Q: The target is acylphosphatase from Lactobacillus selangorensis: MKMTQKAVSMKVTGIVQGVGFRWVAQRIANQLHLNGFVRNNPDGTVYTEVVGAEADVNKYIEMISGGPSPSSRVDHVEIHTLNPLPDYKEFKVTF

The starting design is an 85-residue minibinder: MTREEIEAQIEMIEDVLALQKENGKDLARYEREVLRENAAERRALGGRPTPAEREMEAAVAQFKSEHEGFKRALAMFRARLKALQ

Where do they meet?

A: The site centers on a target helix carrying R22, W23, V24, Q26 and R27, with the Q17 to G20 loop and F95 nearby. The binder's first helix lies along the target helix and reaches F95, while its second meets the loop. Every structure and binding outcome here is computed, and none is measured. Each variant is compared with the reference, the best design so far.

Q: Is the binder worse after Q20M than the starting design?

A: No, it is predicted to bind better. Binder Q20 rests against target W23, and methionine keeps that contact with a flexible, nonpolar chain that plausibly suits the indole ring better than an amide. Binder F70 also gains contact with target V24. This variant becomes the reference.

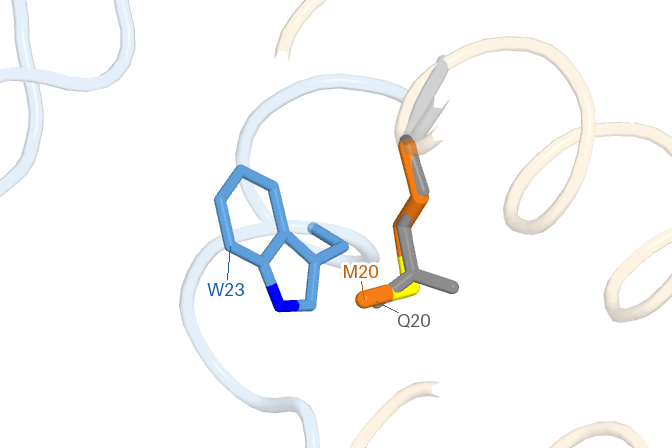
Q20M beside target W23, with the old side chain in gray, the new one in orange and target residues in blue. In every panel, a dashed line is a polar contact in that particular model; the description keeps to bonds found in a majority of the models.

Q: In which direction do Q9H, E11A and E66K push binding?

A: Sharply downward, in the prediction, with no reliable pose. Binder Q9 and E11 only graze the target, but E66 hydrogen-bonds to target W23 and the backbone of G18, V19 and G20, and forms a salt bridge with R22. Lysine brings the opposite charge to this acid-friendly site, making it the likeliest cause, though it is not tested alone.

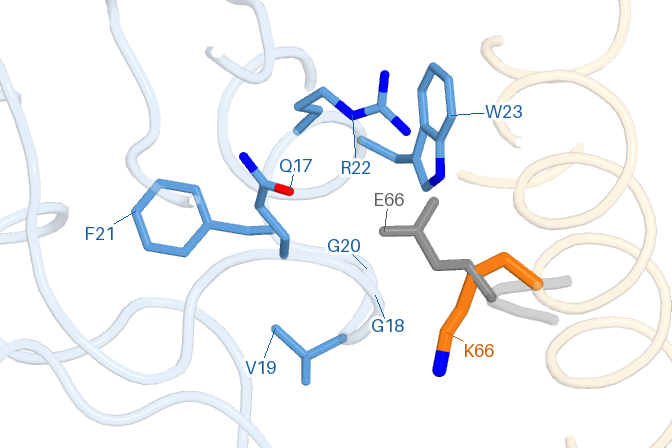
E66K with target residues Q17 through W23.

Q: Would Q9M, D15E and F63K tighten or loosen the grip?

A: Loosen it, the prediction says. Binder M9 still brushes target P70, E15 keeps the salt bridge to target R27, and K63 still touches target W23. However, binder N23 loses its hydrogen bond to target Q26, and binder E66 no longer packs against W23. Lysine may be a poorer partner for the indole than phenylalanine, but the three effects cannot be separated.

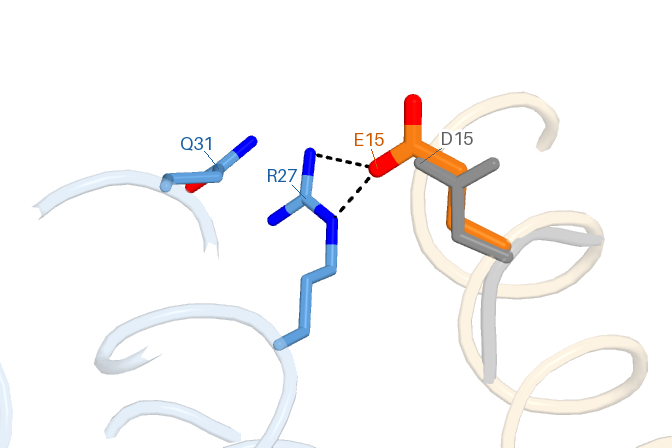
D15E with target R27 and Q31.

Q: Suppose Q9E, N23F and F70Y were present. Would this be a poorer binder?

A: Yes, a poorer one is predicted. At binder position 23, phenylalanine adds contact with target F95 but cannot make asparagine's hydrogen bond to target Q26. Binder Y70 keeps target G20 and loses V24, while binder E9 drifts off the target. The added aromatic contact apparently does not make up for the losses.

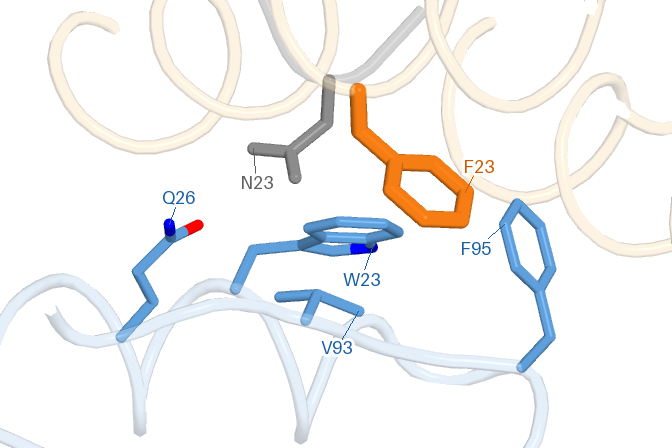
N23F with target W23, Q26, V93 and F95.

Q: Is the binder worse than the reference after M20H, F63M and E66Q?

A: Yes, predicted binding is far worse, and no dependable pose emerges. All three binder positions contact target W23 in the reference. Glutamine also lacks the charge with which binder E66 pairs with target R22, a plausible contributor alongside the other two changes.

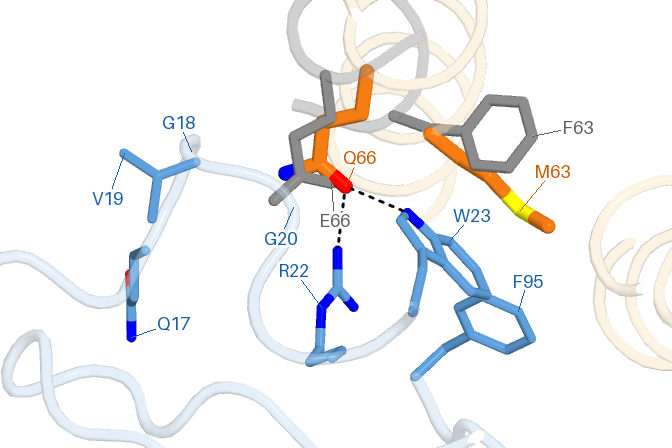
E66Q and F63M with target Q17 through G20, R22, W23 and F95.

Q: Which way does P51E push binding?

A: Nowhere; predicted binding stays about level. Neither proline nor glutamate at this position in the binder's second helix makes lasting contact with the target. The reference is unchanged.

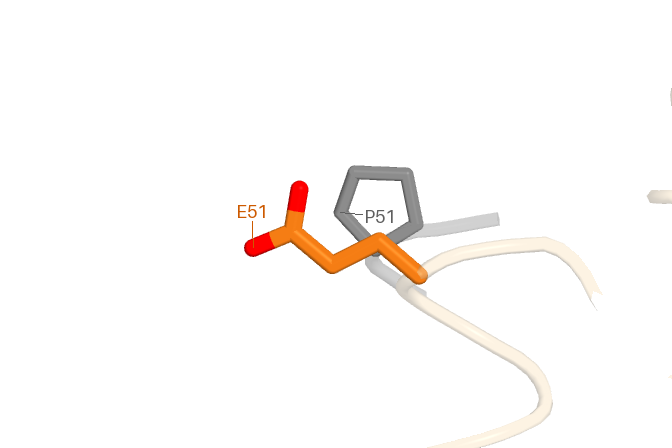
P51E, with no target residue close enough to draw.

Q: Would G24L, E31M and A44R tighten or loosen the grip?

A: Tighten it, according to the prediction. None of these first-helix binder positions steadily touches the target before or after, and the one new encounter puts binder R29 near the like-charged target K92. The contacts do not explain the gain. Replacing glycine may steady the helix, but that is conjecture. All three carry forward into the new reference.

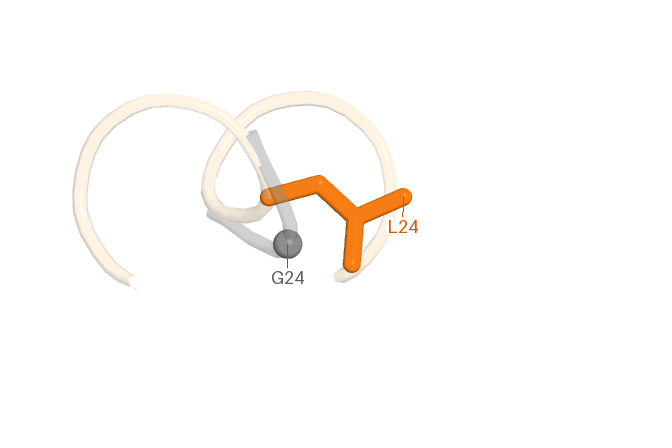
G24L, with no target residue in drawing range.

Q: Suppose E55Q were present. Would the binder be poorer?

A: No, it is expected to be about as good as before. Binder E55 has no steady target contact, and glutamine merely brushes target P42, so the lost charge seems to matter little. The mutation is not kept.

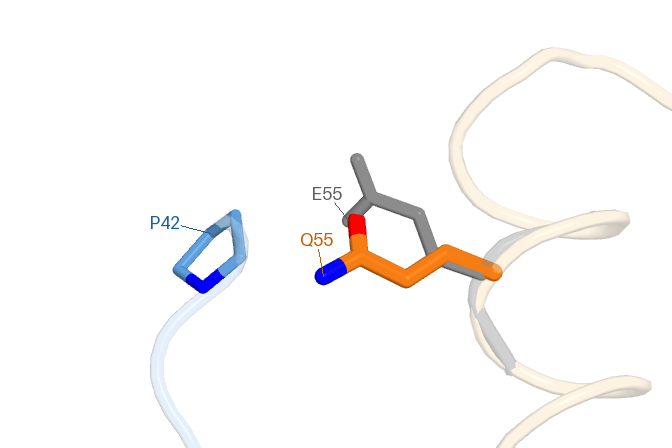
E55Q near target P42.

Q: Is the binder worse after Q9D, E11T and Y30K?

A: Yes, it is predicted to bind far worse. Binder positions 9 and 11 are marginal before and after. Binder Y30, however, packs against target F95, which lysine hardly reaches. Losing that pairing of aromatic rings is the most visible explanation, though the other mutations may contribute.

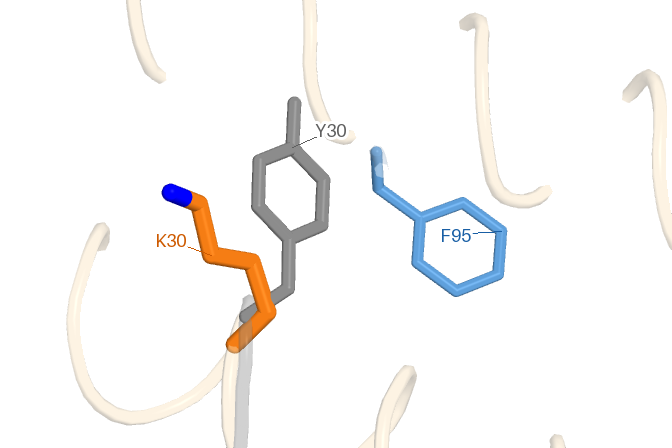
Y30K beside target F95.

Q: In which direction do M12F, D15E and F70V push binding?

A: Steeply downward, as modelled. Binder position 12 leaves target R27 for V24, S69 and P70, while E15 keeps its salt bridge. The smaller binder V70 loses target G20 and V24. Despite some new contacts elsewhere, binder V16 also loses target V24, and E66 loses its hydrogen bond to target G18. Adding bulk in one place and removing it in another may unsettle the fit.

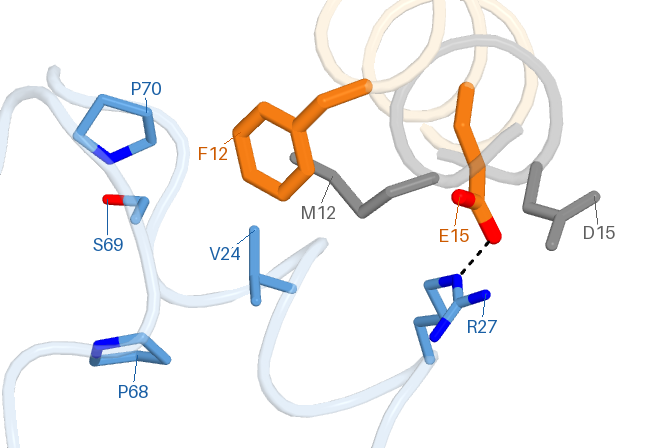
M12F and D15E with target V24, R27, P68, S69 and P70.

Q: Would M20I, D26E and Y30E tighten or loosen the grip?

A: Loosen it greatly, by prediction. Binder I20 still touches target W23, but E26 loses a faint contact and E30 gives up target F95, which binder E55 and A59 now meet instead. Hydrogen bonds from binder Q62 to target N40 and from binder E66 to target G18 disappear. This suggests the binder shifts, perhaps because glutamate is a poor partner for the F95 ring.

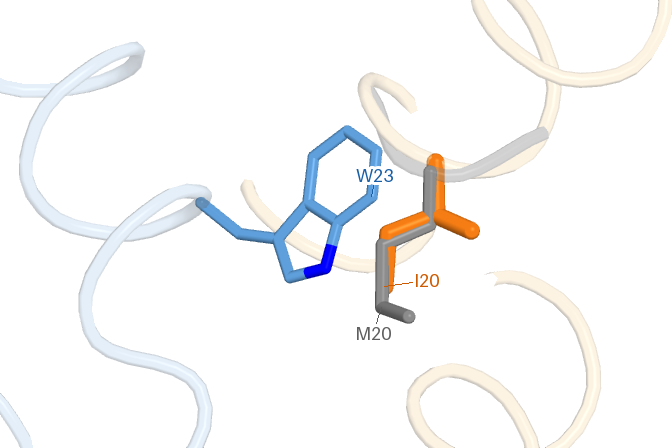
M20I beside target W23.

Q: Suppose E11M, M12Y and F70E were present. Would the binder be poorer?

A: Yes, far poorer in the prediction. Binder M11 makes no steady contact. Binder Y12 keeps target R27 and adds V24, but binder V16 loses V24, as it does in the M12F variant. Binder E70 only skims target V19 and G20. A ring at 12 may displace its neighbor, and an acid at 70 probably covers this nonpolar patch poorly.

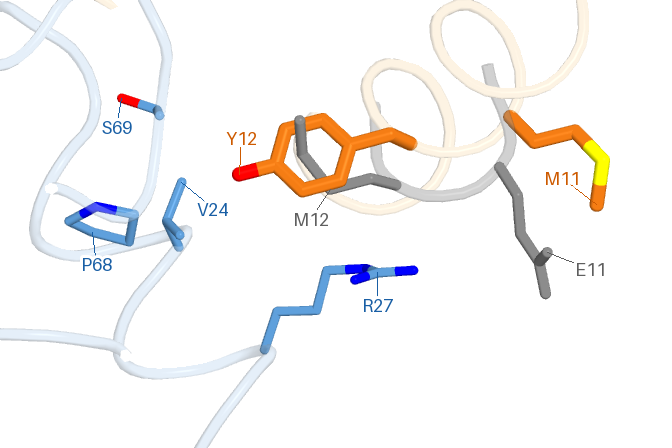
M12Y and E11M with target V24, R27, P68 and S69.

Q: Is the binder worse after P51E, this time on the present reference?

A: No, it is again predicted to bind about the same. The position remains clear of the target, and the reference keeps proline.

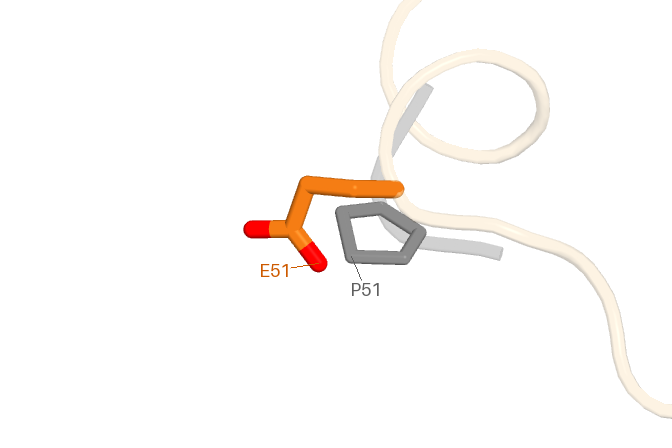
P51E, with no target residue near enough to show.

Q: Where does R29W push binding?

A: Predicted binding stays roughly put. Tryptophan removes the like-charge approach of binder R29 to target K92 and makes no steady contact of its own. That repulsion therefore seems to cost little, and R29 stays.

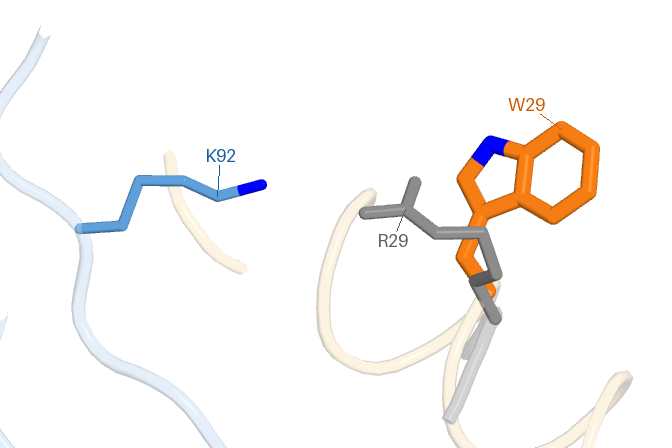
R29W with target K92.

Q: Would E33R, E55A and Q62M tighten or loosen the grip?

A: The modelled grip tightens. Binder positions 33 and 55 remain off the interface, while position 62 trades a hydrogen bond to target N40 for packing against target Q17 and G18. Binder R29 also moves away from target K92. Methionine's fit along the loop is a plausible source of the gain, but no variant isolates it. All three enter the reference.

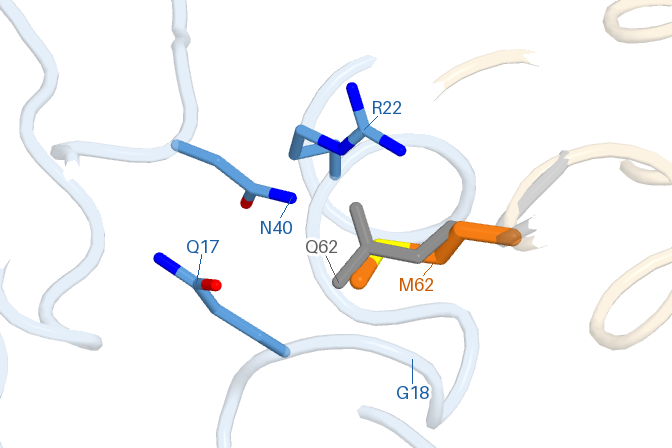
Q62M with target Q17, G18, R22 and N40.

Q: Suppose Y30I were present. Would the binder be poorer?

A: Yes, it is predicted to be poorer. Isoleucine still packs against target F95, but binder M62 loses target Q17, and binder R29 returns toward target K92. Since this mutation stands alone, it suggests that nonpolar character is not enough here and that tyrosine's broad, flat ring fits better.

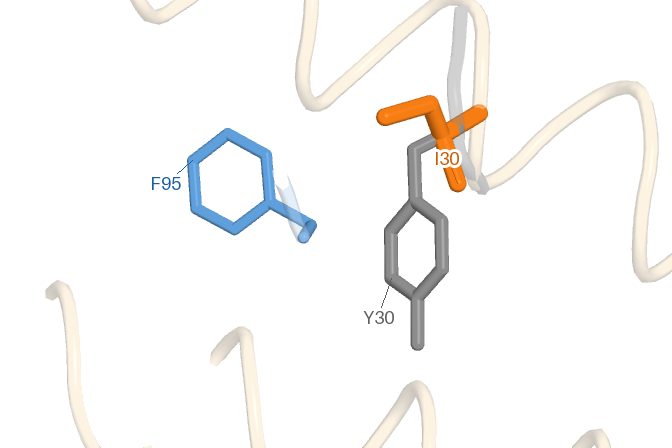
Y30I beside target F95.

Q: Is the binder worse after F63Y?

A: No, predicted binding is about the same. Either ring packs against target W23, so the added hydroxyl appears tolerated without helping. The reference keeps phenylalanine.

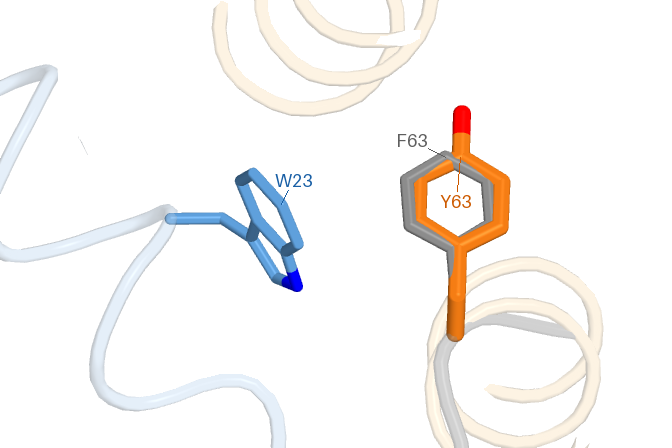
F63Y beside target W23.

Q: In which direction do D15E, M20W and F63W push binding?

A: Far downward, as computed. Binder E15 keeps its salt bridge and adds a hydrogen bond to target Q31, and binder W63 reaches target F95 as well as W23. Yet binder position 20 loses its hold on W23. Two bulky indoles may not fit around the target's own, and the added contacts do not compensate.

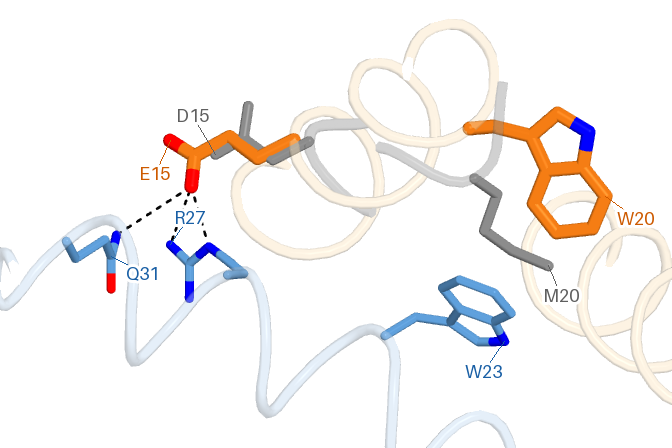
D15E and M20W with target W23, R27 and Q31.

Q: Would L19F, M62K and E66Q tighten or loosen the grip?

A: They are predicted to loosen it greatly, leaving no trustworthy pose. In the reference, binder L19 packs against target Q26 and R27, and binder M62 against the loop. Neutralizing binder E66 while adding a lysine nearby probably suits target R22 poorly, though the larger ring at 19 could also contribute.

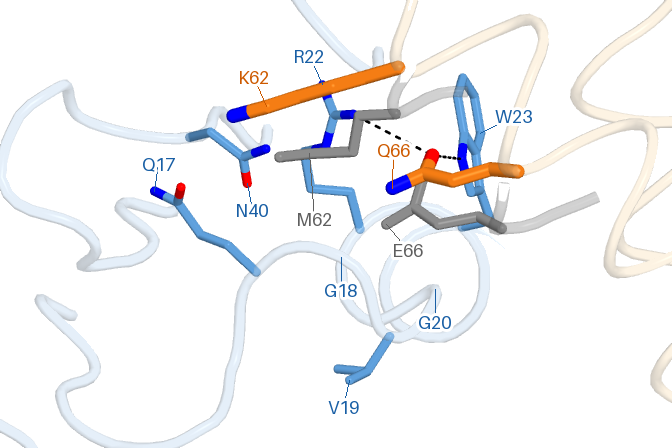
E66Q and M62K with target Q17 through G20, R22, W23 and N40.

Q: Which design is best overall?

A: The one carrying Q20M, G24L, E31M, E33R, A44R, E55A and Q62M. It has a confidently modelled interface and is predicted to bind far better than the start.

Its sequence is: MTREEIEAQIEMIEDVLALMKENLKDLARYMRRVLRENAAERRRLGGRPTPAERAMEAAVAMFKSEHEGFKRALAMFRARLKALQ

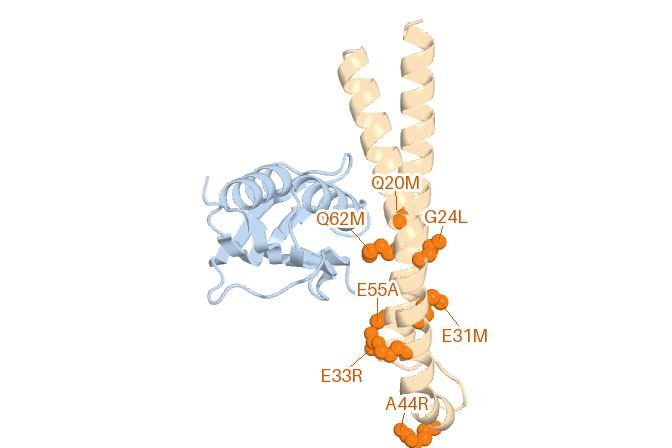
The whole final complex, with the target in pale blue, the binder in pale orange and side chains that differ from the start as orange spheres.

Q: What does this target want from a binder?

A: The predictions favor a glutamate at binder position 66, facing target R22 and the G18 to G20 backbone. Every variant that replaces it loses a reliable pose, although each has other mutations too.

Around target W23, they favor nonpolar side chains of the right size: the binder's V16, methionine at 20, and phenylalanine or tyrosine at 63. Target F95 prefers the binder's tyrosine at 30 to isoleucine, with binder L27 alongside. These single changes at 20, 30 and 63 give the clearest evidence.

The best design also sets binder M12, D15 and L19 against target R27, binder N23 against target Q26, binder M62 along the loop, and binder F70 over target G20 and V24.

On the weaker evidence of combined mutations, the predictions discourage rings at binder positions 12 and 23, tryptophan at 20, charges at 30, 63 and 70, and a small side chain at 70. Changes away from the interface can help predicted binding, while added contacts do not guarantee a gain.